The site on Excisionase posed a mixed chemical problem. Acidic side chains and exposed backbone groups lay beside hydrophobic residues, so an antibody had to offer hydrogen-bonding partners and cover nonpolar surface within the same small area. Every structure and outcome described here came from computational modelling of the complex, and none was measured.

Target sequence: MNNTDVPIWEKYSLTLEEASKYFRIGEKKLRRLVEENPDADWFVMNGNRIQIKRKPFEKFFDTLNVI

Starting antibody Fv: VH: QVQLVQSGAEVKKPGASVKVSCKASGYTFTGYWLHWVRQAPGQGLEWMGRINPNDGKAKYAPRLQDRVTMTRDTSTSTVYMELSSLRSEDTAVYYCASLRNGEPYWGQGTTVTVSS VL: DVVMTQSPLSLPVTLGQPASISCKSSQSLVDFFSVSQLNWFQQRPGQSPRRLIYQASTRDPGVPDRFSGSGSGTDFTLKISRVEAEDVGVYYCLQQLRGLYLFGQGTRLEIK

In silico complex, binder last:
Amino acid sequence: MNNTDVPIWEKYSLTLEEASKYFRIGEKKLRRLVEENPDADWFVMNGNRIQIKRKPFEKFFDTLNVI
Amino acid sequence: QVQLVQSGAEVKKPGASVKVSCKASGYTFTGYWLHWVRQAPGQGLEWMGRINPNDGKAKYAPRLQDRVTMTRDTSTSTVYMELSSLRSEDTAVYYCASLRNGEPYWGQGTTVTVSS
Amino acid sequence: DVVMTQSPLSLPVTLGQPASISCKSSQSLVDFFSVSQLNWFQQRPGQSPRRLIYQASTRDPGVPDRFSGSGSGTDFTLKISRVEAEDVGVYYCLQQLRGLYLFGQGTRLEIK
Repeated sequence: MNNTDVPIWEKYSLTLEEASKYFRIGEKKLRRLVEENPDADWFVMNGNRIQIKRKPFEKFFDTLNVI
Repeated sequence: QVQLVQSGAEVKKPGASVKVSCKASGYTFTGYWLHWVRQAPGQGLEWMGRINPNDGKAKYAPRLQDRVTMTRDTSTSTVYMELSSLRSEDTAVYYCASLRNGEPYWGQGTTVTVSS
Repeated sequence: DVVMTQSPLSLPVTLGQPASISCKSSQSLVDFFSVSQLNWFQQRPGQSPRRLIYQASTRDPGVPDRFSGSGSGTDFTLKISRVEAEDVGVYYCLQQLRGLYLFGQGTRLEIK
């Protein structure tokens, strides 16, 4: 048992893999959304890796009618 | 704090190329995309393109895509914009900028003059 | 073939009065998140541009609240509730769609 694991729904920032599982959006599409929105504040770079800010990104899902 | 410092003024002849640099400091260089924007004398702003400094991939304005190349050097935290086949209408001030929502920063501008 | 049309191109305003600048896009600027990707910039004489508004209506830090943005889709407005002397300059809208950016022509604001 790994007591140090934080569940995805409690994490502040998510890797592309975690965000893909949580939001049910393919990793390729998530990467494209980042590339198409370079100035967005809902992601950060951690070294070479994209990290999605869970709560800011969640906000938009409440208003979406197409993914 | 955050600074975008650009290279000095250039004077070029038609048909030449120019390469302008933009050195970033005060933040993680690979964390933000950088844009290039130019302004001819007495004219409006023109977006030229942006570069992802993390992987070096750029996207260019369709009007300029045949002549503009953007590159970066992560070891010096510097991006470059090169414009080839210069014409007199390329005379302008060239700006680099970070346009991150809530965190915009601009370079001081670089004057490029194209004259015969 | 996206076009940004800004109006008016010249805007003389009496000090202390409101000002309104319009931008229209030939294409909807609503992104994947139903957010209009339209920015407003100010360029004072002899200075680098400064962003005022992003995502149609959100002010960048340090921008006075007399500046406000509104609109969605194709039609956007920048308003200055009370024009001050330091507001003299040229105002640009900047649209973003799928990672490509395009400026409007600019509106020159002057005190008459």

Residues were numbered sequentially along each chain, with antibody residues marked heavy or light. In the starting model, heavy W33 rested on target V34 and P38, while heavy H35 and light Y101 hydrogen-bonded to target D39. Heavy R50, R100 and N101 and light Q96 and G99 bonded to the target backbone, and light F32 and F33 covered a largely hydrophobic patch. This design served as the current lead until a variant surpassed it.

The first variant combined heavy L99->V with light G99->P, and the modelled interaction became much weaker. No reliable pose emerged. Heavy L99 had only grazed target D39, but light G99 had made a backbone hydrogen bond with target E36. Proline lacks an amide hydrogen and restricts the loop, which may have disrupted that pairing.

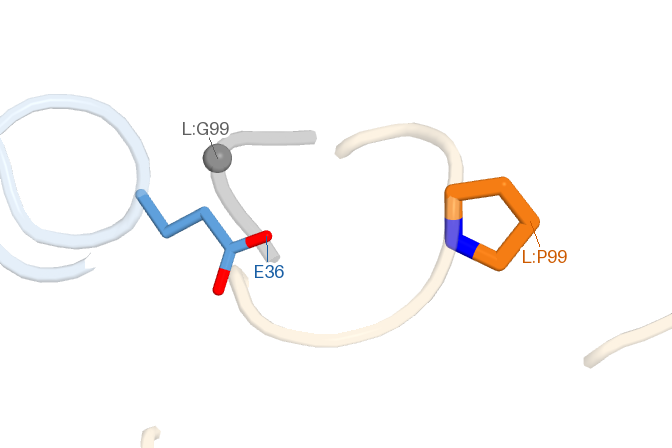
Light G99->P is overlaid on the earlier pose near target E36, with the old side chain gray, the new one orange and target residues blue. Dashes in these pictures mark polar contacts in a single prediction; the text goes by what most predictions agree on, which may be fewer bonds.

Heavy R100->K with light F33->W weakened the modelled interaction. Neither new residue could be placed with confidence. Heavy R100 had bonded to the backbone of target A40 and F43, a bridging role that suits arginine's several donors better than lysine's single amine. Tryptophan may also have fitted poorly where light F33 had met target W42, F57 and F60.

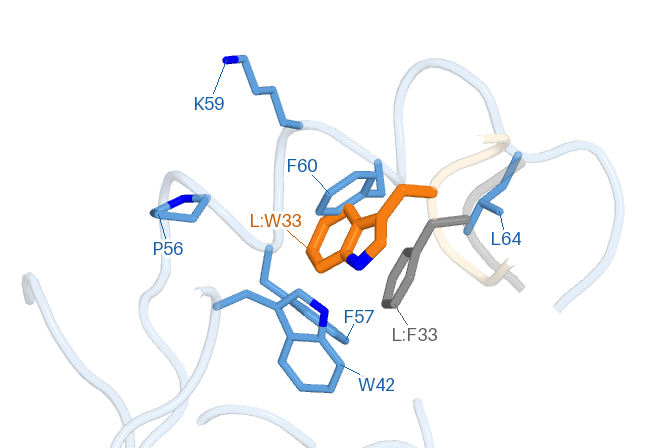
Light F33->W is overlaid on the earlier pose near target W42, F57 and F60.

Light F32->W and light Y54->R also gave a weaker modelled interaction, with the pose left uncertain. Light F32 had nestled among target K29, L33, L64 and I67, where a larger ring might have been crowded. Light Y54, a framework residue, had scarcely reached target D41.

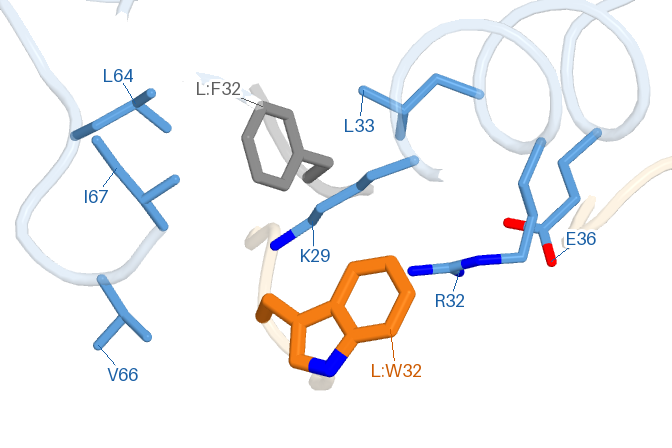
Light F32->W is overlaid on the earlier pose near target K29, L33, L64 and I67.

With heavy W33->F and light F33->Y, the modelled interaction grew stronger, and both substitutions entered the current lead. The smaller heavy-chain ring kept target V34 and P38 and added F43 and M45, suggesting a better fit to this nonpolar surface. Light Y33 traded the old aromatic contacts for target L64 and a hydrogen bond to target E36. Either substitution could have supplied the gain.

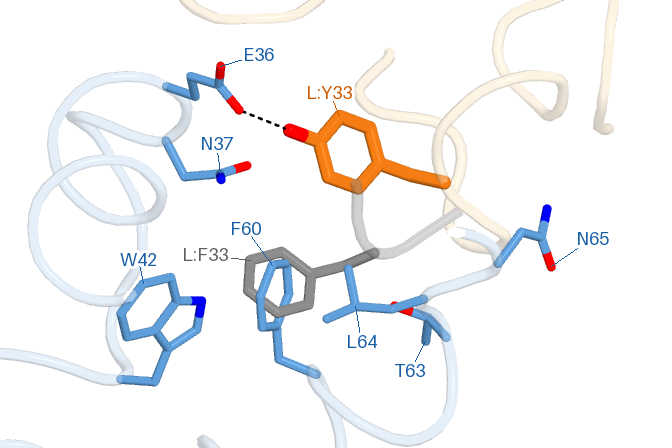
Light F33->Y is shown with target E36, W42, F60 and L64.

Heavy R50->Y together with light Y33->T left the modelled interaction about the same, and the current lead stayed. Heavy Y50 preserved the bond to the target E35 backbone and added contact with P38. Light T33 still touched target L64 but lost the bond to E36, which suggested that this bond was dispensable, unless the two changes offset each other.

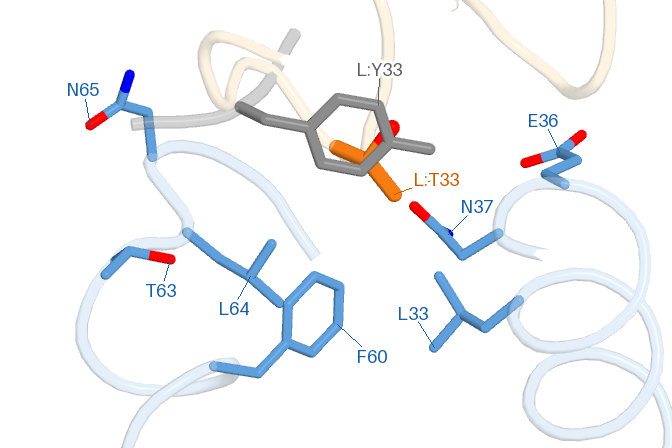
Light Y33->T is shown with target E36, F60 and L64.

The modelled interaction weakened sharply with heavy R100->E and light S34->F, and no dependable pose was found. Glutamate might have complemented nearby target K53, but it could not donate a hydrogen bond to the F43 backbone as arginine had. Light S34 had bonded closely to the target T63 backbone, where phenylalanine would remove a hydroxyl and add considerable bulk.

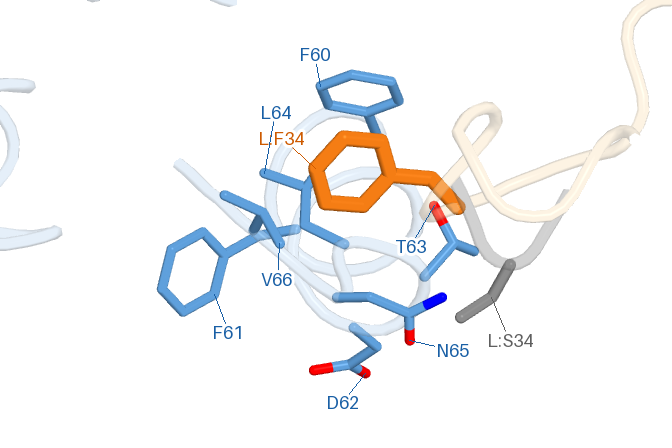
Light S34->F is overlaid on the earlier pose near target D62, T63 and L64.

Pairing heavy R100->K with light R98->N made the modelled interaction much weaker, again without a trustworthy pose. Light R98 had lain against target E36, and asparagine was both shorter and uncharged. Heavy K100 had now appeared in two weaker variants, suggesting that charge alone could not replace arginine's bond to the target F43 backbone.

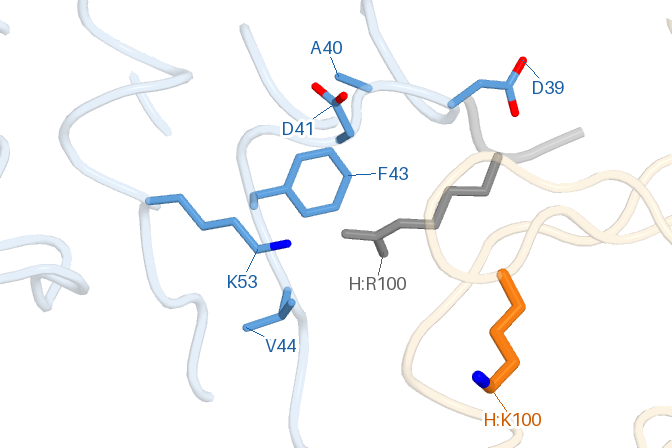
Heavy R100->K is overlaid on the earlier pose near target A40, F43 and K53.

Heavy N101->H and light S34->T strengthened the modelled interaction and were carried forward. Histidine kept the backbone pairing with target D39, giving up a second hydrogen bond but laying its ring against D39 and A40. Light T34 lost serine's bonds to target T63 in this model and only brushed N37 and L64. The contacts pointed toward the histidine, although its effect was not isolated.

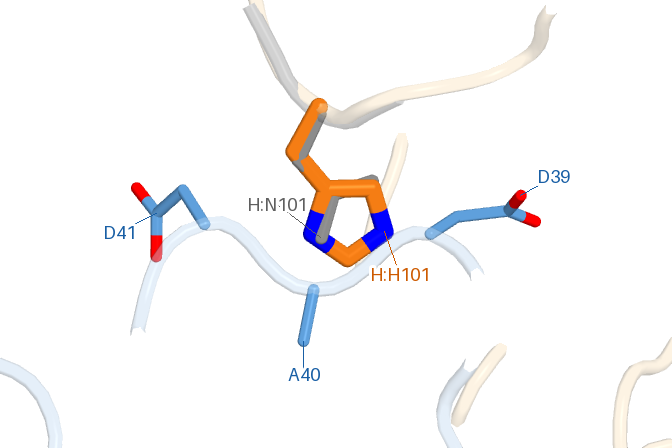
Heavy N101->H is shown with target D39, A40 and D41.

A much weaker modelled interaction followed heavy F33->L and light V35->L. Phenylalanine had spanned target V34, E35, P38, F43 and M45, whereas leucine reached only P38, so hydrophobicity without a broad ring seemed insufficient. Light L35 lost valine's contact with target T63. Backbone bonds to target E35 and E36 also disappeared, despite a few new contacts elsewhere.

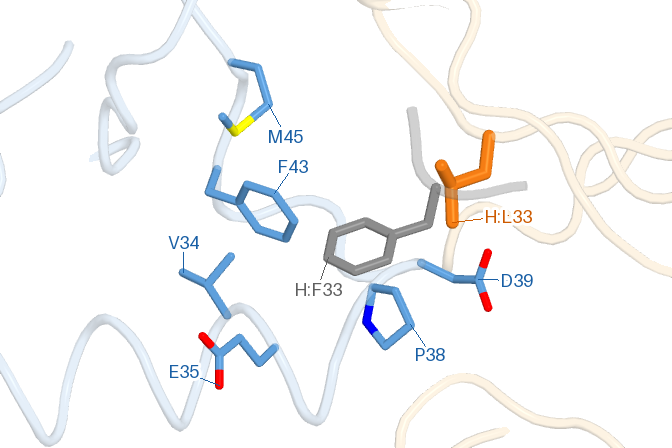
Heavy F33->L is shown with target V34, P38, F43 and M45.

Heavy D55->M with light Y33->I produced no appreciable change in the modelled interaction, and neither was kept. Methionine removed a negative charge near target E35 but found no lasting partner. Light I33 touched target L64, whereas tyrosine had met target L33, V66 and I67 in the current lead. Such shifting contacts suggested a loosely constrained position.

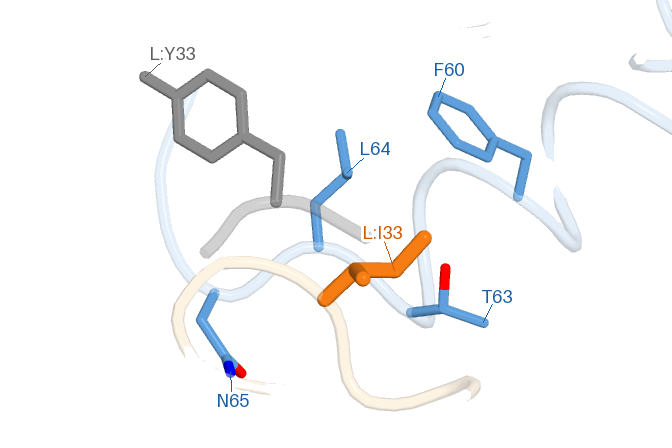
Light Y33->I is shown near target F60, T63 and L64, with the old binder overlaid on the new pose.

When heavy F33->I was combined with heavy H101->M, the modelled interaction got weaker. Isoleucine, like leucine, retained only target P38 from the ring's wide footprint. Methionine kept the backbone bond with target D39 and the contact with A40, but no longer lay against D39. At both positions, losing a flat ring plausibly reduced coverage.

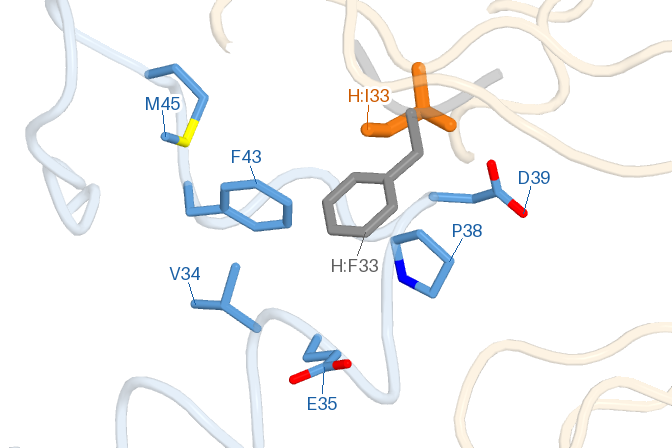
Heavy F33->I is shown with target V34, P38, F43 and M45.

Heavy N54->S and light Q96->N yielded a stronger modelled interaction and joined the current lead. Serine largely withdrew from target M45, while the shorter light-chain amide preserved the bond to the target E36 backbone. Those contacts did not explain the gain. It may have come from adjustments elsewhere, as light F32 formed a backbone bond with target N65, and light Y33 bonded to target N37 and touched F60.

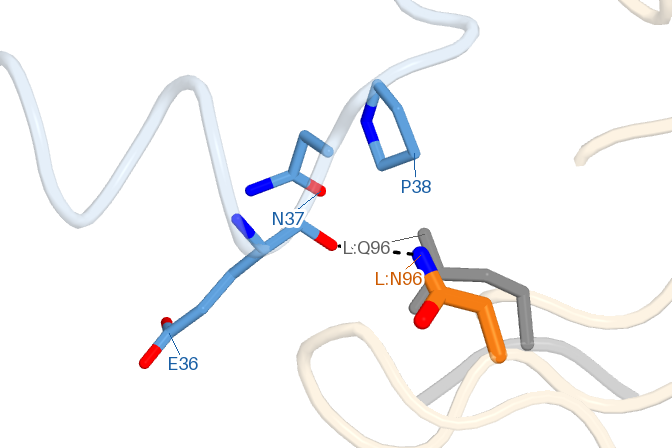
Light Q96->N is shown with target E36, N37 and P38.

Heavy L99->A plus light V30->H left the modelled interaction far weaker. Alanine came closer to target D39 than leucine had, but light H30 lost valine's backbone bond to target N65. The pose shifted, and heavy R50 and R100 lost their bonds to the target backbone. One or both original residues may have helped hold the loops in position.

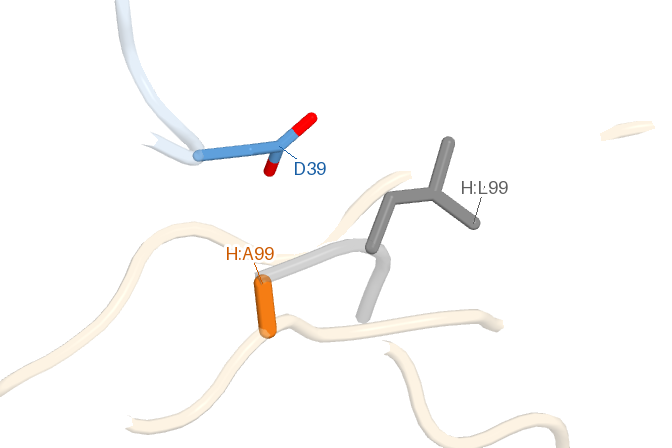
Heavy L99->A is shown with target D39.

Light V35->K and light R98->P made the modelled interaction weaker. Lysine maintained the contact with target T63. Proline still touched target E36 but could not reproduce arginine's salt bridge to it, which may have mattered more than the relief of repulsion from target R32.

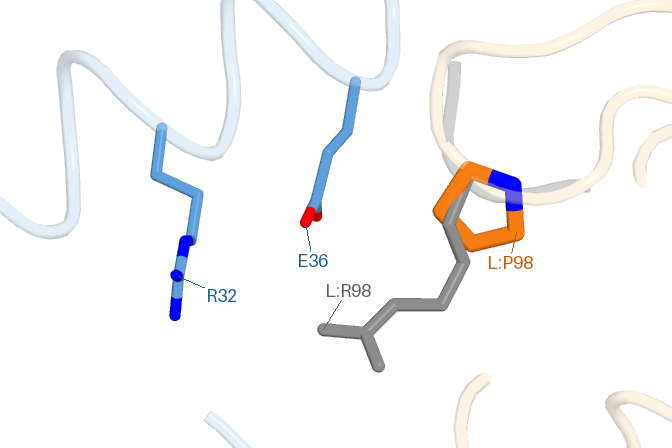
Light R98->P is shown with target R32 and E36.

With heavy R50->V and light F32->L, the modelled interaction was essentially unchanged, so the current lead remained. Valine gave up the bond to the target E35 backbone and merely skimmed P38, implying that this bond contributed little. Light L32 kept the pairing with target N65, which ran through the backbone and needed no aromatic ring.

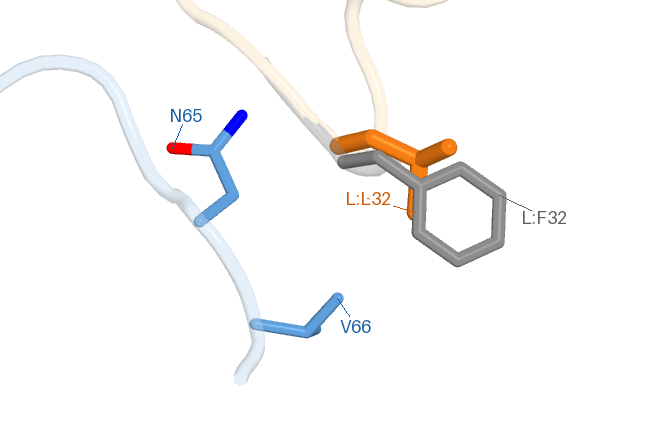
Light F32->L is shown with target N65 and V66.

Reverting heavy H101->N alongside light R98->P greatly weakened the modelled interaction. Asparagine held the backbone bond with target D39 but lost the ring's contacts with D39 and A40, and the salt bridge to target E36 was again absent. The drop exceeded that of the earlier light P98 variant, supporting a role for histidine without proving it.

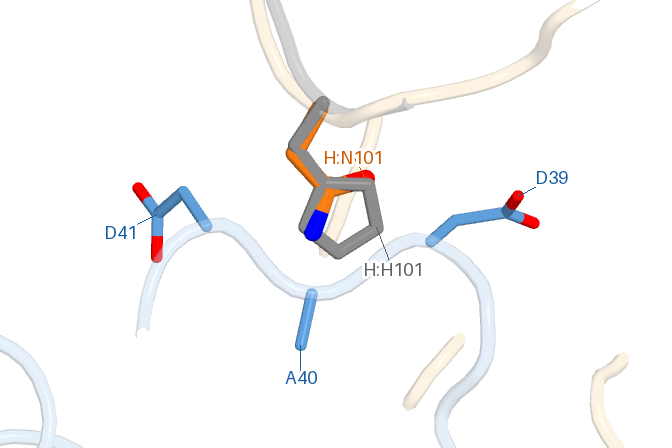
Heavy H101->N is shown with target D39, A40 and D41.

The modelled interaction was weaker after heavy F33->R and heavy S54->K. Arginine reached target P38 and F43 but lost V34, and lysine settled against target G47. Although the target was acidic nearby, neither new charge formed a salt bridge, and arginine probably suited this nonpolar patch less well than phenylalanine.

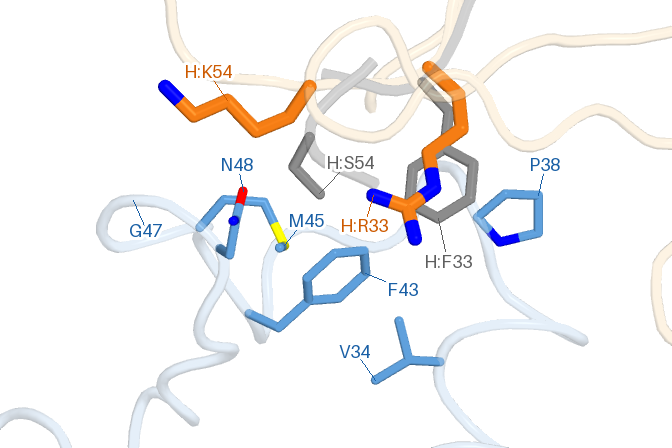
Heavy F33->R and heavy S54->K are shown with target V34, P38, F43 and G47.

Heavy L99->H with heavy R100->W resulted in a much weaker modelled interaction. Histidine bonded to the target P38 backbone and touched D39, but tryptophan had no consistent contact to replace arginine's bond to target F43. Heavy H101 lost its hold on target D39, and light V30 its bond to target N65. New contacts with target V44 and M45 evidently did not compensate.

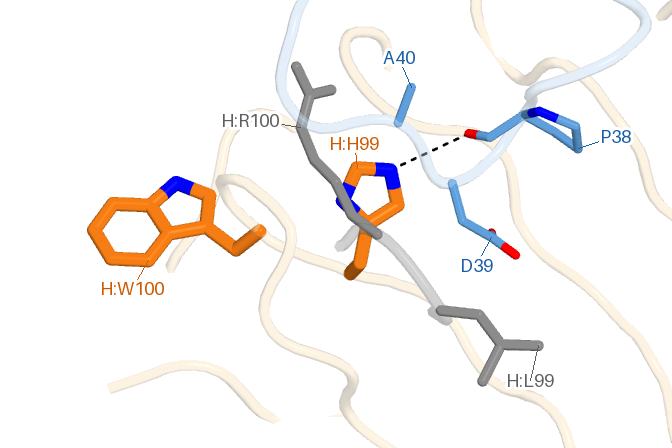
Heavy L99->H and heavy R100->W are shown near target P38, D39 and A40, with the old binder overlaid on the new pose.

The best design overall carried heavy W33->F, N54->S and N101->H, together with light F33->Y, S34->T and Q96->N. Its modelled interaction was much stronger than the starting design's, although the predicted interface was only moderately certain.

Final design: VH: QVQLVQSGAEVKKPGASVKVSCKASGYTFTGYFLHWVRQAPGQGLEWMGRINPSDGKAKYAPRLQDRVTMTRDTSTSTVYMELSSLRSEDTAVYYCASLRHGEPYWGQGTTVTVSS VL: DVVMTQSPLSLPVTLGQPASISCKSSQSLVDFYTVSQLNWFQQRPGQSPRRLIYQASTRDPGVPDRFSGSGSGTDFTLKISRVEAEDVGVYYCLQNLRGLYLFGQGTRLEIK

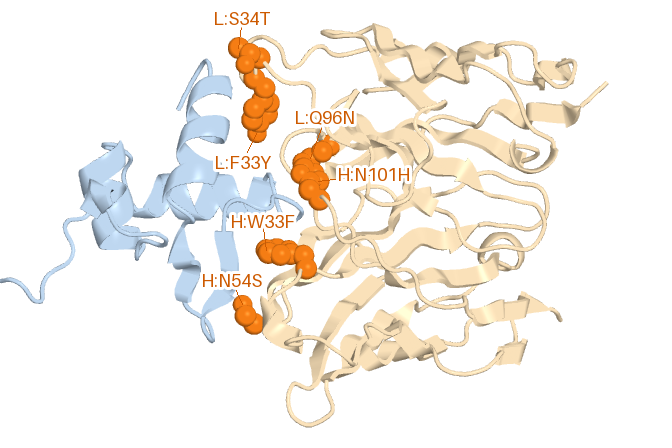
The whole final complex is shown with the target pale blue, the binder pale orange and side chains that differ from the start as orange spheres.

The predictions favored a binder that combined flat rings with hydrogen bonds along the target's E35 to F43 stretch. Because substitutions came in pairs, each preference remained an inference. Phenylalanine suited heavy 33, over target V34, P38 and F43, and histidine suited heavy 101, against target D39 and A40. Arginine was preferred at heavy 100, donating to the target F43 backbone despite nearby K53, and at light 98, pairing with target E36. Heavy H35 and light Y101 bonded to target D39, light N96 and G99 held the target E36 backbone, and heavy K57 formed a salt bridge with target E35, though three of these (heavy H35, heavy K57 and light Y101) were never varied.

At target T63 to N65, the predictions favored backbone pairing and compact side chains, with valine at light 30 and 35 and threonine at light 34, which bonded to T63 in the final model. Heavy 50 and 55 and light 32 and 33 had some latitude. The changes to avoid, as modelled, were aliphatic or charged residues at heavy 33, replacement of heavy L99, heavy R100 or light R98, proline at light 99, and the added bulk of tryptophan at light 32 or 33 or phenylalanine at light 34.